# Tuning a nanobody against a Streptomyces OmpR/PhoB-type domain protein

The target is an OmpR/PhoB-type domain-containing protein from Streptomyces: MLGRVEWTVDGHPRTIGRRRERLLLGLLLLEMGRPLPMDRLIDLLSDEDERPRSRADLYVNVCRLRASLRRGGADGSVRLVRSGSTYTLTGDPQLVDLHRFTQLVDRAQRGTEPQEVSRLASSALAEWRGAVLEDVASERTRRGVATAFDELLISAQLLRVAAEFKLRNYSSLAAELARLTAEHPEHEMLLAFRAATLYECGRRADALRVLSSARARMAARLGLDLSRGLQDLRGAILRDDPVDHHIFRCGALGAA

The starting binder is a nanobody: QVQLVETGGGLVQTGGSLRLSCKASGRTSGLIAMGWFRQAPGKERDFVAKISWSGSSTTYADSVKGRFTISRDNASNMVYLLMNNLKPEDTAVYYCAATRSFLGFDFYPDFIDYWGQGTQVTVSS

The site is mostly helical. A nonpolar patch around target Leu27, Leu30, Val145 and Phe149 is bordered by charged residues, including Glu31, Arg34, Arg40 and Glu151. The binder's CDR3 covers the patch, while CDR1 and CDR2 reach toward Gln109 and Glu151. Residues are numbered sequentially along each chain, not by an antibody scheme.

Nothing here was made or assayed: all structures and binding effects are computed. Each mutant is compared with the working design, the best one so far.

## 1. Arg100→Lys

Binder Arg100, in CDR3, has no lasting contact with the target. The mutant scores level with the starting design, which stays. Lysine makes no contact either and keeps the charge, so the target probably notices little difference.

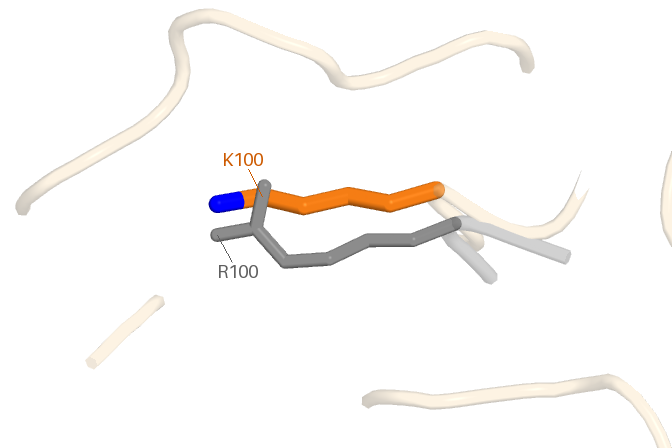
Arg100→Lys, with the old side chain gray and the new one orange; target residues, blue in close-ups, are too distant to appear here. Here and below, any dashes link polar atoms that lie close in one sampled model; the description keeps to bonds found in a majority of the models.

## 2. Ser56→Val

In CDR2, Ser56 grazes target Glu151. Predicted binding is essentially unchanged, and serine stays. Valine has no persistent contact, suggesting that the original touch contributes little.

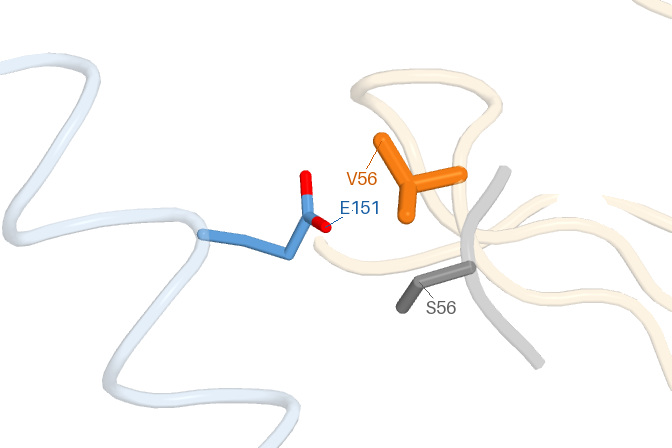
Ser56→Val beside target Glu151.

## 3. Asp113→Val

Asp113 of CDR3 forms a salt bridge with target Arg34. The substitution is predicted to weaken binding and is dropped. Valine makes no steady contact, and binder Phe111 also loses its packing on Arg34. The charge pair likely secures this edge of the interface.

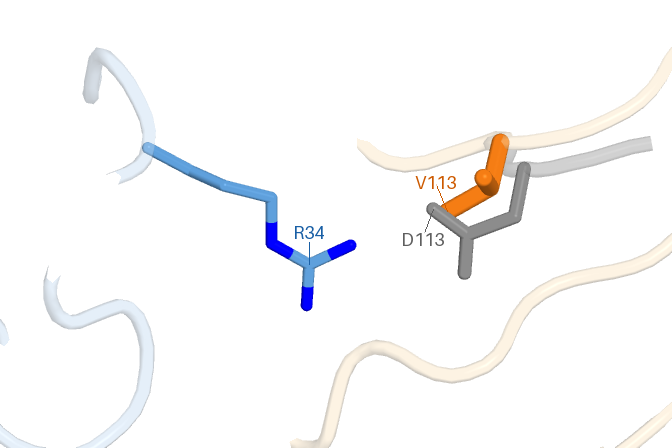
Asp113→Val with target Arg34.

## 4. Phe111→Met

CDR3's Phe111 rests against target Arg34, Leu36 and Arg40. This mutant scores above the starting design and becomes the working design. Methionine keeps Leu36 and Arg40, while binder Ser29 and Ser56 gain hydrogen bonds to target Asp106 and Glu151, respectively. A flexible chain may let the binder settle better than a rigid ring does.

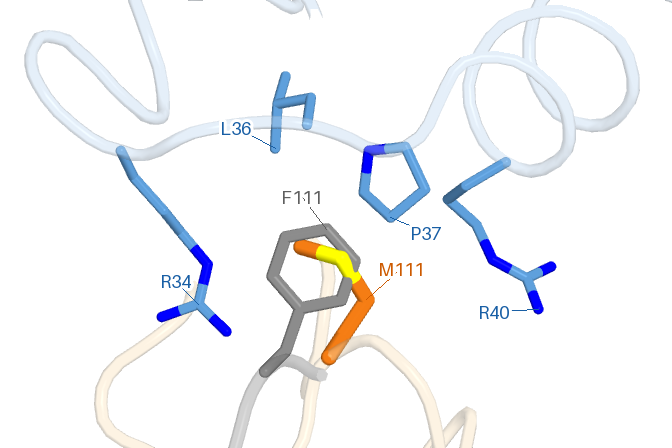
Phe111→Met among target Arg34, Leu36, Pro37 and Arg40.

## 5. Trp53→Ser

Trp53 sits in CDR2 without a stable target contact. The mutant scores below the working design, so tryptophan remains. Position 53 gains a backbone hydrogen bond to target Glu151, which does not explain the decline. The large ring may help shape the binder's own loops.

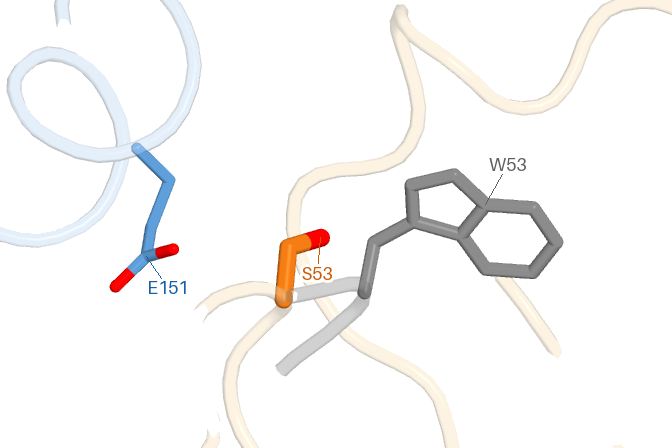
Trp53→Ser near target Glu151.

## 6. Leu103→Asn

Leu103, in CDR3, nestles against target Leu27, Leu30, Glu31 and Leu44, and its backbone hydrogen-bonds to Glu31. Asparagine is predicted to weaken binding sharply and is discarded. It adds a hydrogen bond to Glu31 but loses Leu27 and Leu30. A polar amide is probably a poor replacement for leucine in this greasy pocket.

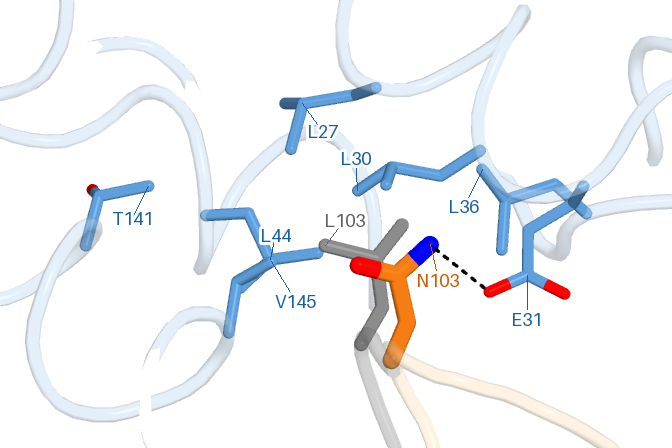
Leu103→Asn in the pocket around target Leu27, Leu30, Glu31 and Leu44.

## 7. Phe102→Val

Neighboring Phe102 contacts target Leu98, Thr102, Ala148, Phe149 and Leu152, with a backbone hydrogen bond to Glu31. The two versions score about equally, and phenylalanine stays. Valine keeps that bond and packs on Val145, Ala148 and Phe149, while binder Ile32 picks up Leu152. These new contacts may offset the missing ring.

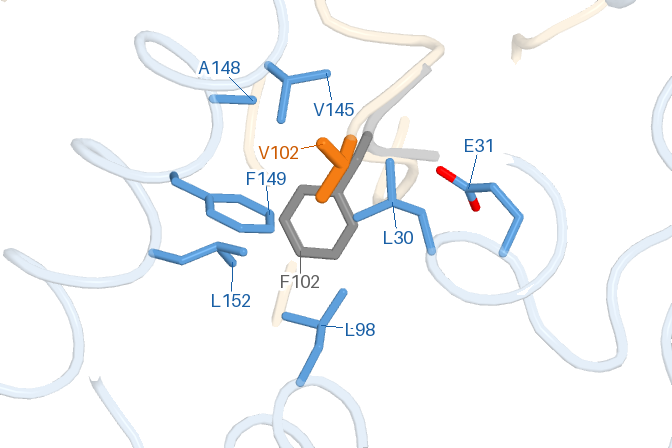
Phe102→Val with target residues including Leu98, Val145, Ala148, Phe149 and Leu152.

## 8. Ile32→Ser

Ile32 of CDR1 only brushes target Ala148. The mutant scores far below the working design and is set aside. Serine has no lasting contact, but so faint a lost touch hardly explains the drop. Isoleucine's nonpolar bulk may support the neighboring CDR3.

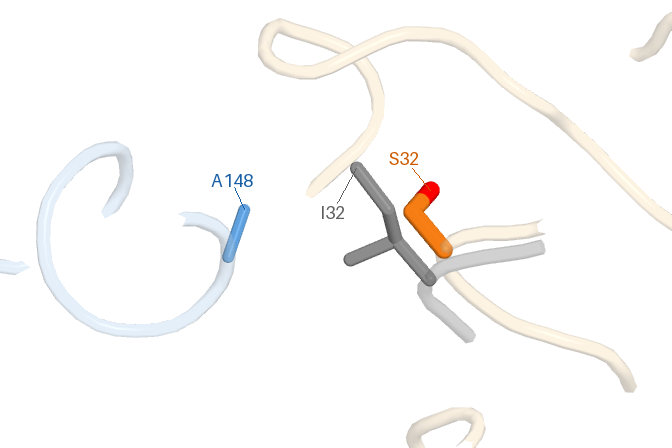
Ile32→Ser beside target Ala148.

## 9. Ile112→Leu

Ile112, in CDR3, makes no regular contact with the target. The swap leaves predicted binding about the same and is not kept. Leucine also stays clear of the target, and although binder Tyr108 gains packing on target Leu44, the isomers appear interchangeable.

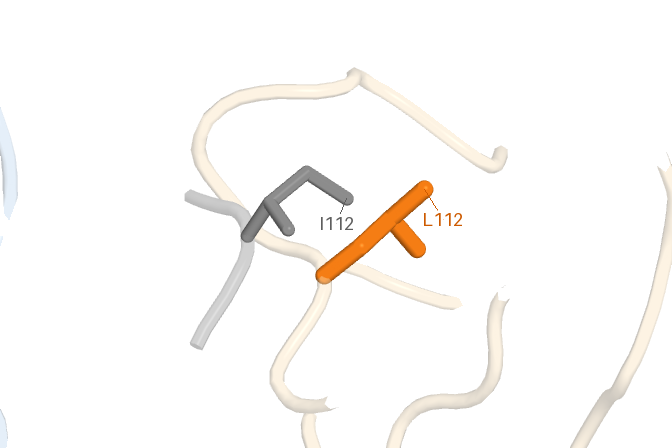
Ile112→Leu, with no target residue near enough to draw.

## 10. Asp106→Leu

Binder Asp106, in CDR3, began with salt bridges to target Arg40 and Arg140, but in the working design it merely skims Arg140. Leucine is predicted to strengthen binding and is carried forward. It packs on target Thr141 and Gly144, and binder Ser101 now touches Arg34. Glycine leaves an open patch of helix, which a nonpolar side chain probably covers better than a poorly paired charge.

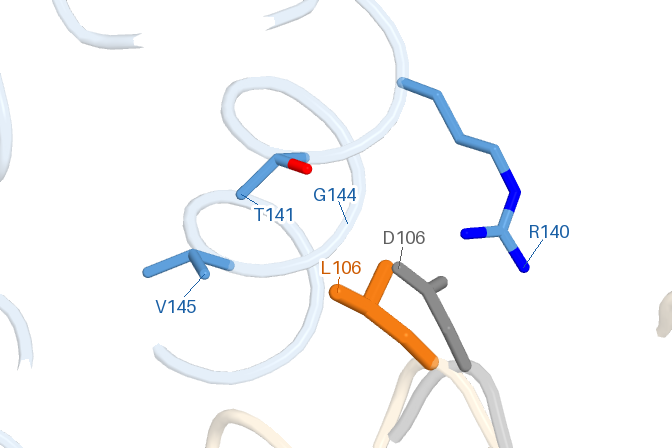
Asp106→Leu by target Arg140, Thr141, Gly144 and Val145.

## 11. Phe102→Val

With Leu106 in place, binder Phe102 touches target Leu30, Leu98, Thr102, Phe149 and Leu152, and its backbone bonds to Glu31. Valine now scores above phenylalanine and joins the working design.

It packs on Leu30, Val145, Ala148 and Phe149, though the backbone bond is lost. Binder Ile32 gains packing on target Glu151 and Ser101 a hydrogen bond to Arg34, while binder Gly30 and Ser56 lose hydrogen bonds. Since this substitution was neutral before, Leu106 may seat the loop in a way that suits the smaller residue.

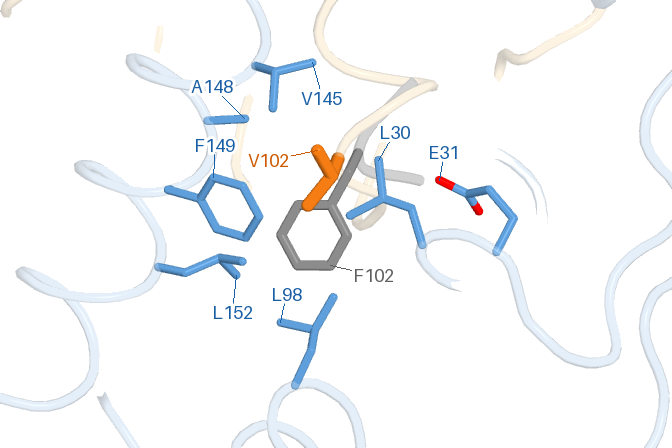
Phe102→Val with target residues including Leu30, Val145, Ala148 and Phe149.

## 12. Leu103→Phe

Binder Leu103 now lies against target Leu27, Leu30, Glu31 and Leu36, still bonded to Glu31 through its backbone. A large loss of binding is predicted for phenylalanine, so leucine stays. The ring reaches Leu44 and Val145 as well, but the backbone bond disappears and binder Met111 loses Glu31 and Leu36. Taken with the asparagine mutant, this suggests a pocket selective for both size and nonpolar character.

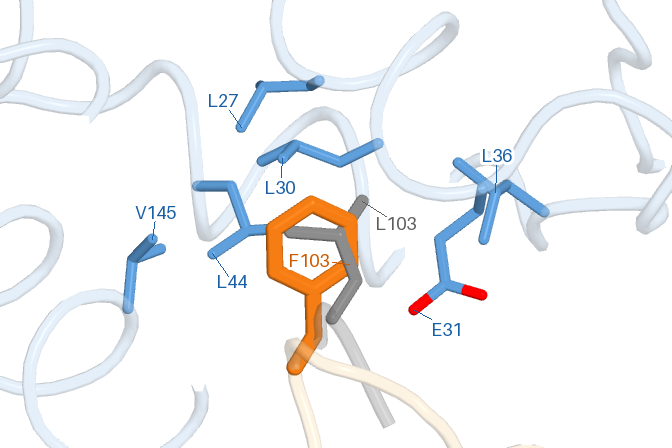
Leu103→Phe among target Leu27, Leu30, Glu31, Leu36, Leu44 and Val145.

## 13. Phe105→Leu

CDR3's Phe105 lies on target Thr147 and Ala148. The mutant falls far below the working design in score and is dropped. Leucine touches the same residues, so local contacts do not explain the result. Binder Ser29 loses its packing on target Gln109, and Ile32 on Glu151 and Leu152, hinting that CDR1 has shifted.

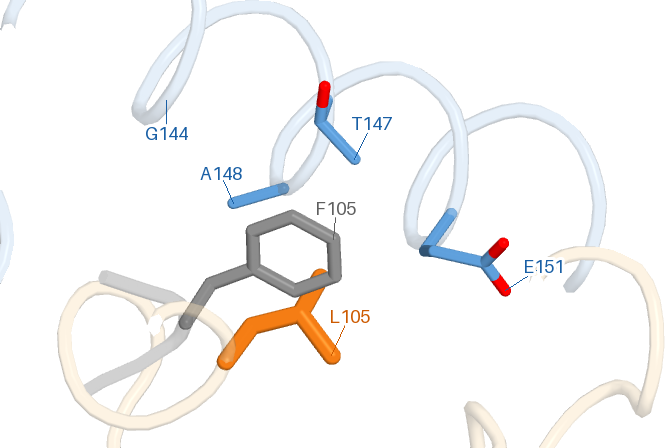
Phe105→Leu against target Gly144, Thr147, Ala148 and Glu151.

## 14. Leu106→Arg

Binder Leu106 covers target Thr141 and Gly144. Arginine is predicted to weaken binding greatly, and leucine is retained. The new side chain forms a salt bridge with target Asp43 and packs on Leu44, but leaves the helix patch and approaches the like-charged Arg140. Lost packing and repulsion probably outweigh the bridge. Both charged residues seen here fare worse than leucine.

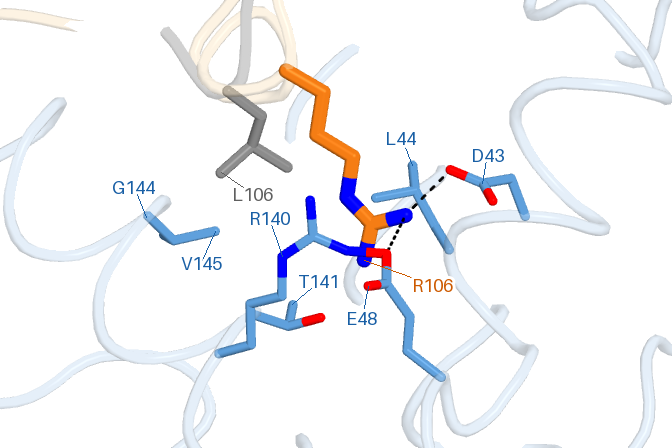
Leu106→Arg with target residues including Asp43, Leu44, Arg140, Thr141 and Gly144.

## 15. Ser101→Gly

Ser101, in CDR3, hydrogen-bonds to target Glu31 and Arg34. Predicted binding hardly moves, and serine stays. Glycine only grazes those residues, while binder Ser56 regains its bond to target Glu151. The serine's bonds may be worth little because water can satisfy the same groups.

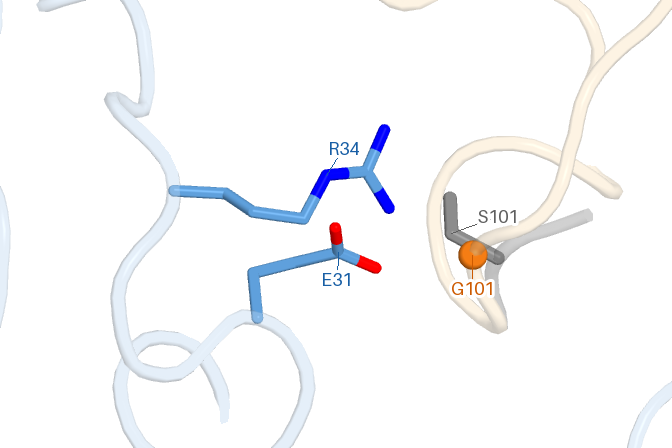
Ser101→Gly near target Glu31 and Arg34.

## 16. Met111→Leu

Binder Met111 packs against target Glu31, Leu36 and Arg40. The mutant scores on a par with the working design, which keeps methionine. Leucine retains only Arg40, suggesting that an aliphatic side chain matters more here than its exact contacts.

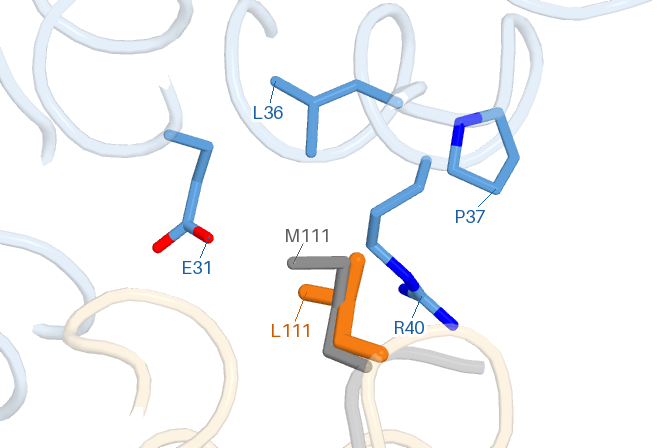
Met111→Leu among target Glu31, Leu36, Pro37 and Arg40.

## 17. Phe105→Ile

Binder Phe105 still rests on target Thr147 and Ala148. No clear change in binding is predicted with isoleucine, so phenylalanine stays. Isoleucine keeps both contacts and adds Gly144, which binder Leu106 gives up, and CDR1 holds its packing. An aromatic ring thus seems unnecessary, and the contrast with leucine may reflect where the side chain branches.

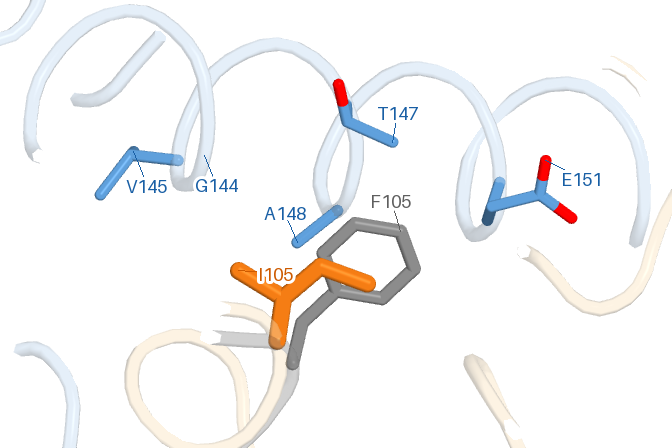
Phe105→Ile against target Gly144, Val145, Thr147, Ala148 and Glu151.

## The resulting design

The best design carries Phe102→Val + Asp106→Leu + Phe111→Met. It scores far above the start, and its interface is modelled with confidence.

Its sequence is: QVQLVETGGGLVQTGGSLRLSCKASGRTSGLIAMGWFRQAPGKERDFVAKISWSGSSTTYADSVKGRFTISRDNASNMVYLLMNNLKPEDTAVYYCAATRSVLGFLFYPDMIDYWGQGTQVTVSS

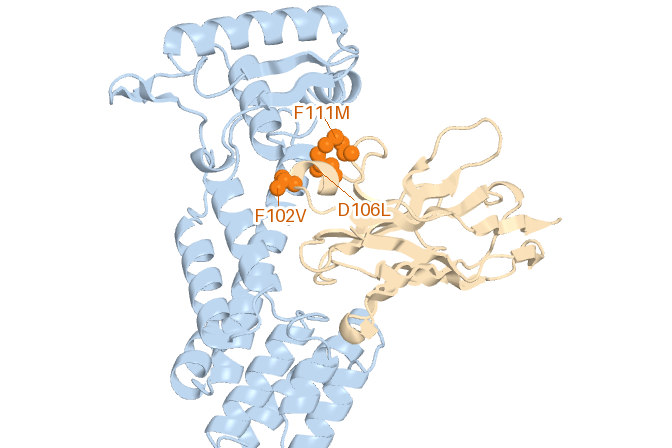
The whole final complex, with the target pale blue, the binder pale orange and the substituted side chains as orange spheres.

## What this target wants from a binder

The predictions favor a closely fitted, nonpolar CDR3. Binder Leu103 suits the pocket at target Leu27, Leu30 and Leu36, and leucine at 106 covers Thr141 and Gly144. Once Leu106 is present, valine is preferred at 102, against Val145, Ala148 and Phe149. Position 105 accepts phenylalanine or isoleucine over Thr147 and Ala148, and 111 accepts methionine or leucine beside Arg40.

Around this core, the predictions favor keeping binder Asp113 paired with target Arg34, and retaining the bulk of Ile32 and Trp53. Binder positions 56, 100, 101 and 112 tolerate the substitutions tried.

The models argue against a polar or oversized residue at 103, leucine at 105, a charge at 106 and serine at 32 or 53. An added hydrogen bond or salt bridge is not predicted to pay here when it displaces well-fitted nonpolar packing.